How does a protein grip a surface where greasy leucines lie among glycine-rich loops and charged side chains? Nonpolar groups favor burial, while polar groups that give up water need new partners. That problem faces a nanobody against the SGNH hydrolase-type esterase domain-containing protein from an Actinomycetes bacterium.

Target sequence: MRARAMTVYLALGDSISIDDYTGVHGGGAPSQLARKLGLELIDLTRDGNTTDGVLADLAAAPAAAEVVTITAGGNDLLGGDLPRAILRRLHQIAQRIQPLSAGVVVNTIYDPSDGDNELGRRELGLSRLATIELRRRLNAANSGIAKLARDHGFLLADLERLFHGHGVTSEQPWFVNVIEPNLAGATAIAEHWHELLTSRRT

Starting nanobody: EVQLVESGGGLVQAGGSLRLSCAASGSISFIVHMGWYRQAPGKQRVVVASIKYPNKTDYSNSVKGRFTISRDNAKNTVYLQMNSLKPEDTAVYYCWLIDFLGDEYWGQGTQVTVSS

Predicted starting complex, target first:
């Protein structure tokens, strides 16, 4: 690999990508990925962010980035937004970032419950009907994110699949505060992103 | 089945403060949007402030910088901290919420009176 000039990695999204819940400075997945790739991180992720917020944050985006990662949609779902509205905003985001970078990673939304319908009721106060509906919406949103990745030529990080078996009540959970990735979860994400970005060469 | 109970209203001098609370009880689904409306005598009910999960707030222009909305999800409670109160803030204040399934609920209202 040829030595390269300093270039930038743009991280967009929510608490899936911040350092704060890992307990380690620089422990978030974008911070770890930037170190693995030797890129300067422009971090536009925020706790509690939504797809609306990401659209607004693009005003601060650089003119170009070697890599872009997007972790958004989970807070939208928990806020009651329907998959169609979420996917419309993700499409708008995709249109804005497609000319910025050839190395875009979009992420599915993970499930902290590992399919345990009672976790939403116990931890979030969701009724049984609301828990079933949230799962239906999660599945629809993730299917749409996969389609969006194909349509725009983006790399897909399937975090729902990656996190399977590591739910809140598992023997090796990747969560704190119910829905936030801990250091192990953030490390798994960063390693998965790095694999996606480096394996697409050849 | 769902009951909203407002508290914290009353009579206060101009420049004073009040804190309104609204607690939701009963068979409640997850609350996605909560807020406060007010109705002054002879006027229509208008939005004052709202908070959407997780913490997106919105305020009418007349209260920005003076009022703060917040929520306690564990208690299913929304608060309105009202500072620098003016006589034109005199109204019945109604708590309002929407749950995850889109069902809308209203409180009975609490009177706020600001004297000069």

All structures and changes in binding here are computed predictions, not measurements. Nanobody numbering is sequential along the chain. Each variant is made from the best design so far, the incumbent, and compared with it.

## Position 30

The starting design has no reliable pose, so its CDR1 residue Phe30 has no assignable contacts. What does Phe30Arg do?

It comes out ahead in the prediction and becomes the incumbent. Arg30 hydrogen-bonds to the backbone of target Leu78 and Leu124, packs against Leu126, and forms a backbone-to-backbone hydrogen bond with Gly125. Its long, donor-rich side chain probably anchors the loop by reaching exposed carbonyls.

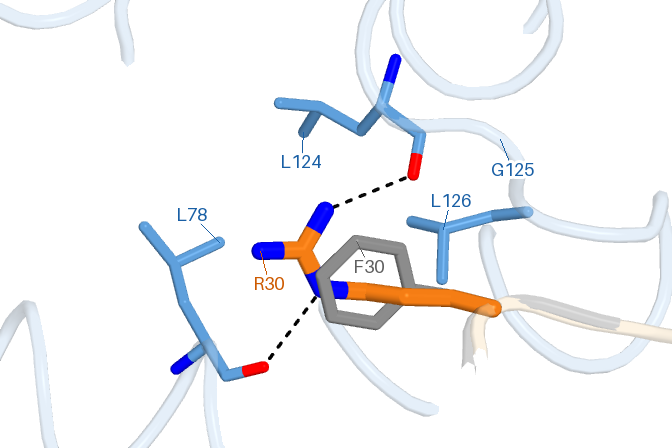
Phe30Arg near target Leu78, Leu124, Gly125 and Leu126, with the old side chain gray, the new one orange and target residues blue. Only one of the repeated predictions is pictured each time, with dashes for its possible hydrogen bonds; the text goes by what most predictions agree on, which may be fewer bonds.

## Positions 29 and 100

Binder Ser29 hydrogen-bonds to the backbone of target Ser127, while Phe100 in CDR3 lies against target Gly80, Leu126, Ala130, Glu133, Leu134 and Arg137. How do Ser29Ile and Phe100Tyr fare together?

The pair scores far below the incumbent, and no dependable pose emerges. Losing serine's hydroxyl or adding one among leucines could be responsible.

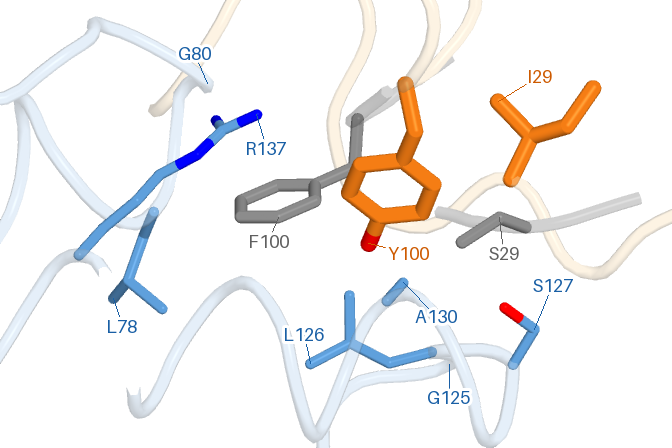
Ser29Ile and Phe100Tyr overlaid on the earlier pose, near target Leu126, Ser127, Ala130 and Arg137.

## Threonine at 29

Ser29Thr adds a methyl group to the serine that bonds with target Ser127. What follows?

The mutation is expected to hurt, and the pose becomes uncertain. Since the hydroxyl remains, branching may crowd the contact or alter the loop.

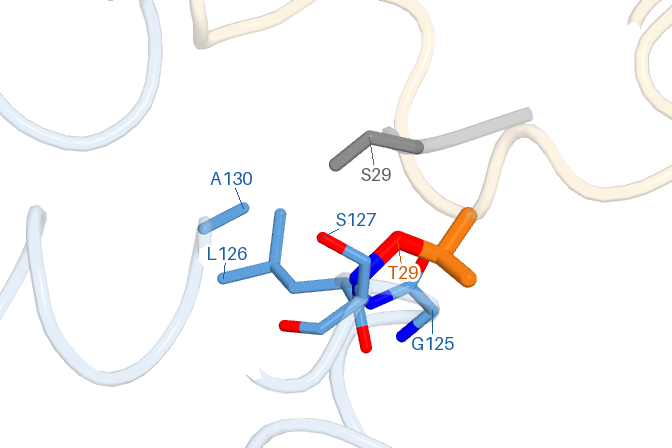
Ser29Thr beside target Gly125, Leu126, Ser127 and Ala130.

## Methionine at 100

Phe100Met replaces the ring lying against target Leu126 and Leu134 with a flexible chain. How does it compare?

It is far inferior by the score, with no trustworthy pose. Hydrophobicity alone seems insufficient, and flexibility may be costly.

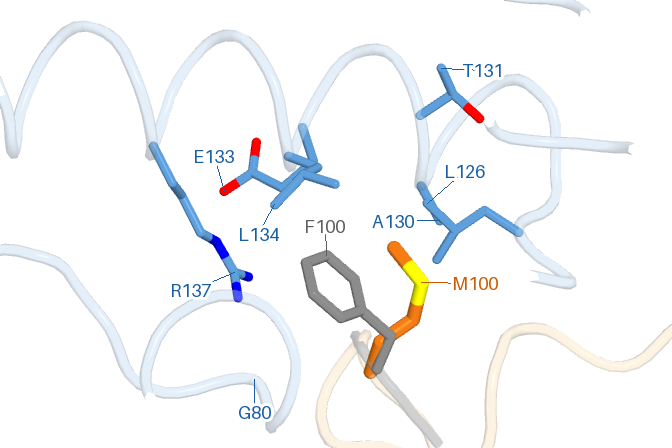
Phe100Met overlaid on the earlier pose, near target Leu126, Ala130, Leu134 and Arg137.

## Leucine at 100

What happens when Phe100Leu offers those same target leucines a branched aliphatic partner?

This variant comes out far behind in the prediction and lacks a settled pose. Leucine's fork may put its bulk in the wrong place, though there are no contacts to confirm this.

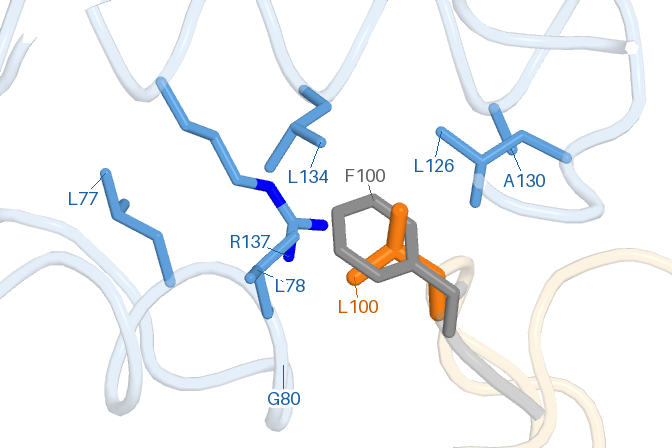
Phe100Leu near target Leu78, Leu126, Leu134 and Arg137.

## Isoleucine at 100

Phe100 still spans the patch from target Gly80 to Arg137. What does Phe100Ile make of it?

It scores above the incumbent and replaces it. Ile100 touches fewer residues, packing against target Leu126 and Leu134, but gains a backbone hydrogen bond with Arg137. Binder Arg30 now also rests against target Leu78. Given the leucine and methionine results, shape probably matters: isoleucine branches next to the backbone, which may steady the loop.

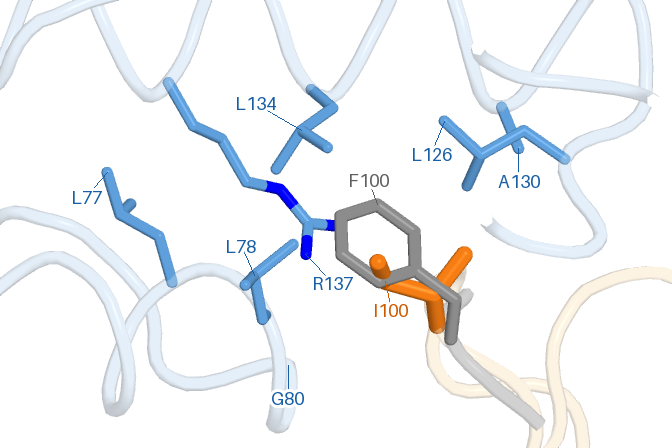
Phe100Ile near target Leu78, Leu126, Leu134 and Arg137.

## Position 55

Binder Asn55, in CDR2, makes no persistent target contact. What is the effect of Asn55Gly?

It is expected to hurt greatly, and the pose is no longer reliable. Contacts do not explain this; glycine may loosen the loop carrying binder Tyr53 and Pro54.

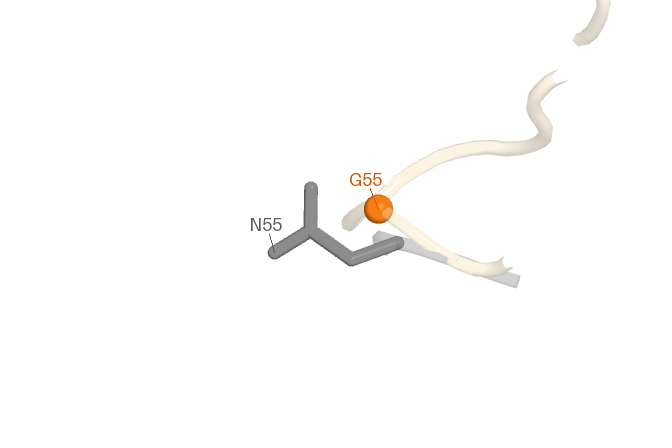
Asn55Gly overlaid on the earlier pose, with no target residue close enough to draw.

## Arginine at 29, valine at 100

Binder Ser29 now touches target Ser127 and hydrogen-bonds to both its backbone and side chain, while Ile100 meets Leu126, Leu134 and Arg137. Where do Ser29Arg and Ile100Val leave the design?

They leave it far behind in the prediction, without a credible pose. Arginine may be too bulky or valine too short, but the pairing hides which matters.

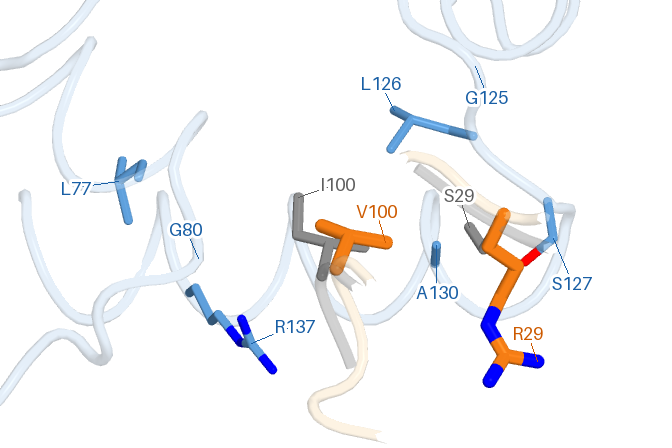
Ser29Arg and Ile100Val overlaid on the earlier pose, near target Leu126, Ser127, Ala130 and Arg137.

## Positions 29 and 98

Binder Ser29 holds target Ser127, whereas Ile98 in CDR3 has no steady partner on the target. How do Ser29Asp and Ile98Lys compare?

The variant is superior by the score, and both mutations carry forward. Asp29 keeps serine's contacts, and Lys98 gains no lasting ones. A carboxylate may accept hydrogen bonds from Ser127 more effectively, but neither mutation can be credited alone.

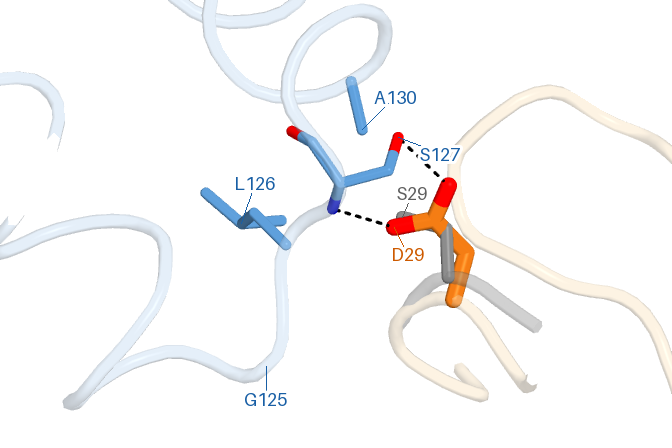
Ser29Asp beside target Gly125, Leu126, Ser127 and Ala130.

## Leucine at 29, histidine at 100

Binder Asp29 bonds with target Ser127, and Ile100 contacts target Leu78, Leu126, Leu134 and Arg137. What comes of Asp29Leu with Ile100His?

The result scores far below the incumbent, and the pose shifts. Leu29 only grazes target Asn177 and Val178, while His100 bonds to the Glu123 backbone and leans on Leu124. Binder Arg30 trades its hydrogen bonds to Leu78, Leu124 and Gly125 for contact with Ile179 and a salt bridge to Glu180, and binder Tyr53 reaches Gly48. The new contacts apparently cannot replace the old anchors.

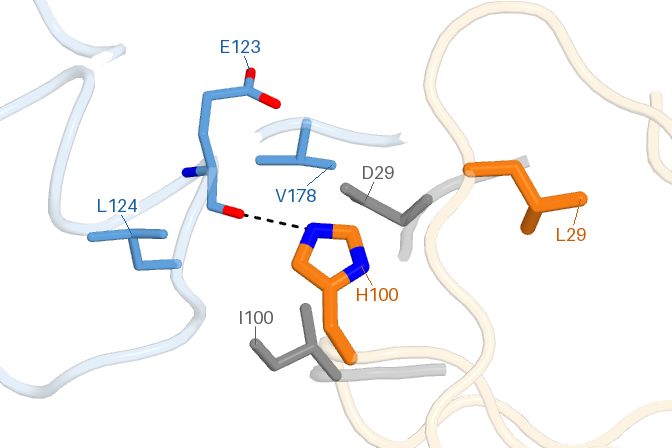
Asp29Leu and Ile100His near target Glu123, Leu124 and Val178, with the old binder overlaid on the new pose.

## Position 103

Binder Asp103, in CDR3, has no stable target contact. Does Asp103Val matter?

It is expected to help, and the variant becomes the incumbent. Val103 also makes no steady contact, so the interface offers no direct explanation. Removing a charge or changing the loop's conformational preference might contribute.

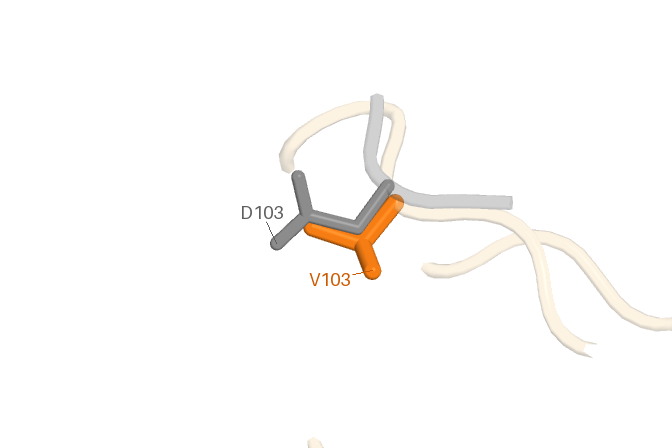
Asp103Val, with no target residue close enough to draw.

## Phenylalanine at 101

Binder Leu101 sits against target Leu129, Ala130 and Glu133. How does Leu101Phe perform on this helix?

It comes out behind in the prediction. Phe101 keeps the same partners, but neighboring Ile100 loses target Leu126. The ring probably nudges CDR3 out of position.

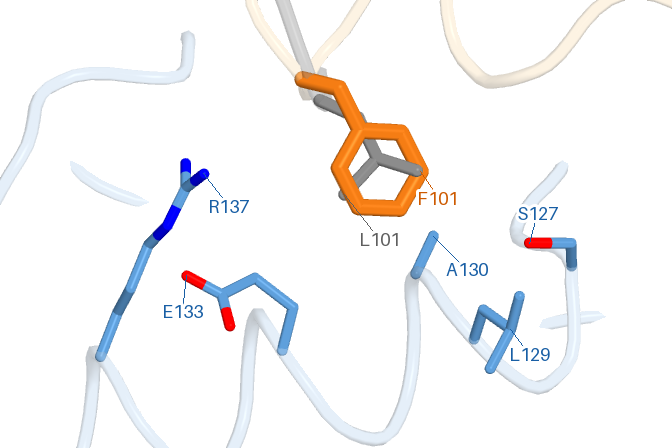
Leu101Phe against target Leu129, Ala130 and Glu133.

## Position 53

Binder Tyr53 covers target Asn75, Leu78 and Gly79. What does Tyr53Ser change?

The variant is far inferior by the score. Ser53 holds no steady contact, binder Pro54 loses target Gly48, and Arg30 loses its backbone bond to Gly125. The ring likely supplies a broad packing surface that supports other contacts too.

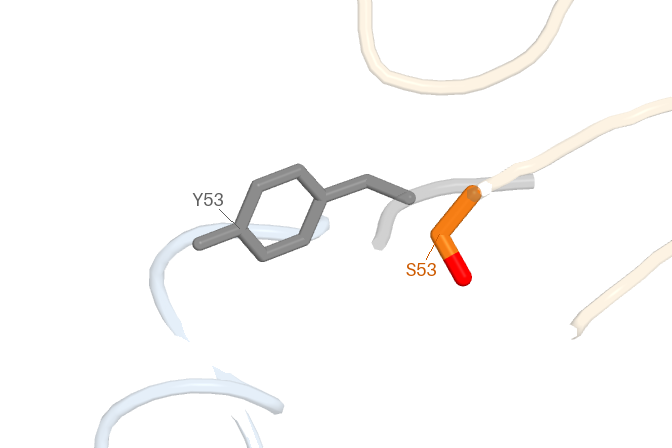
Tyr53Ser with the old binder overlaid on the new pose and no target residue close enough to draw.

## Leucine at 30

Binder Arg30 hydrogen-bonds to the backbone of target Leu78, Leu124 and Gly125 and packs against Leu78 and Leu126. How does Arg30Leu fare among these leucines?

It scores below the incumbent. Leu30 retains only the Leu126 contact. As with the original phenylalanine, a nonpolar side chain cannot bond to carbonyls, which likely explains arginine's advantage.

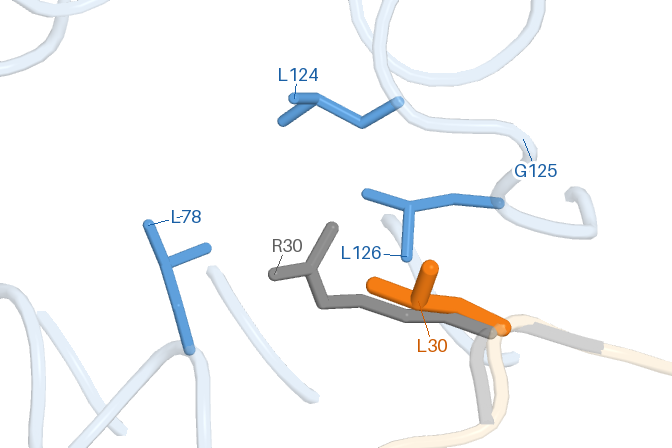
Arg30Leu near target Leu78, Leu124, Gly125 and Leu126.

## Tryptophan at 101

What happens when Leu101Trp replaces the leucine resting on target Leu129, Ala130 and Glu133?

The variant falls far behind in the prediction. Trp101 touches the same residues, but binder Ile100 loses both Leu126 and Leu134. Together with phenylalanine, this suggests that growing bulk here progressively dislodges the neighbor.

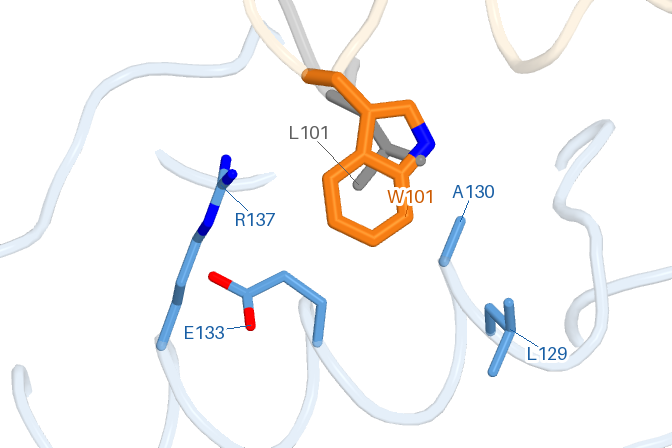
Leu101Trp against target Leu129, Ala130 and Glu133.

## The resulting design

The best design carries Ser29Asp, Phe30Arg, Ile98Lys, Phe100Ile and Asp103Val. It scores far above the start and has a confidently predicted interface.

Final sequence: EVQLVESGGGLVQAGGSLRLSCAASGSIDRIVHMGWYRQAPGKQRVVVASIKYPNKTDYSNSVKGRFTISRDNAKNTVYLQMNSLKPEDTAVYYCWLKDILGVEYWGQGTQVTVSS

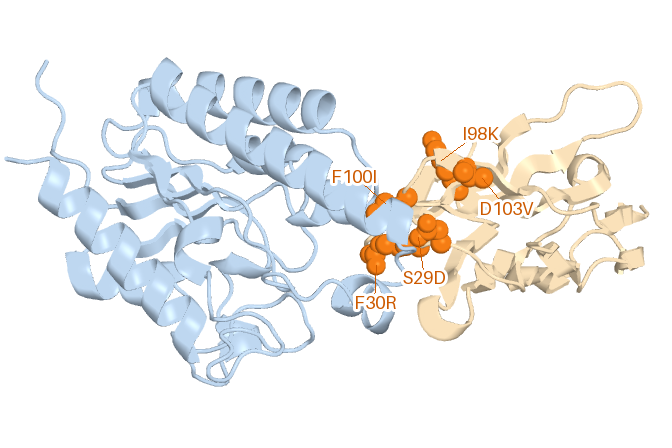
The final complex, with the target pale blue, the binder pale orange and mutated side chains as orange spheres.

## What this target wants

The predictions favor arginine at binder position 30, bonding to the backbone of target Leu78 and Leu124, beside a small, unbranched polar residue at 29 for Ser127. In CDR3 they favor isoleucine at 100 against Leu126 and Leu134, and leucine at 101 on the helix bearing Leu129, Ala130 and Glu133. Tyrosine at 53 covers Asn75, Leu78 and Gly79. Binder Val32 on Gly79, Pro54 on Gly48 and a Lys52 salt bridge to Asp81 complete the modelled interface, though none is varied.

Away from direct contacts, the predictions favor Asn55 and Val103, while Lys98 is supported only alongside Asp29. They disfavor threonine at 29, nonpolar residues at 30, serine at 53, glycine at 55, leucine or methionine at 100, and aromatic bulk at 101.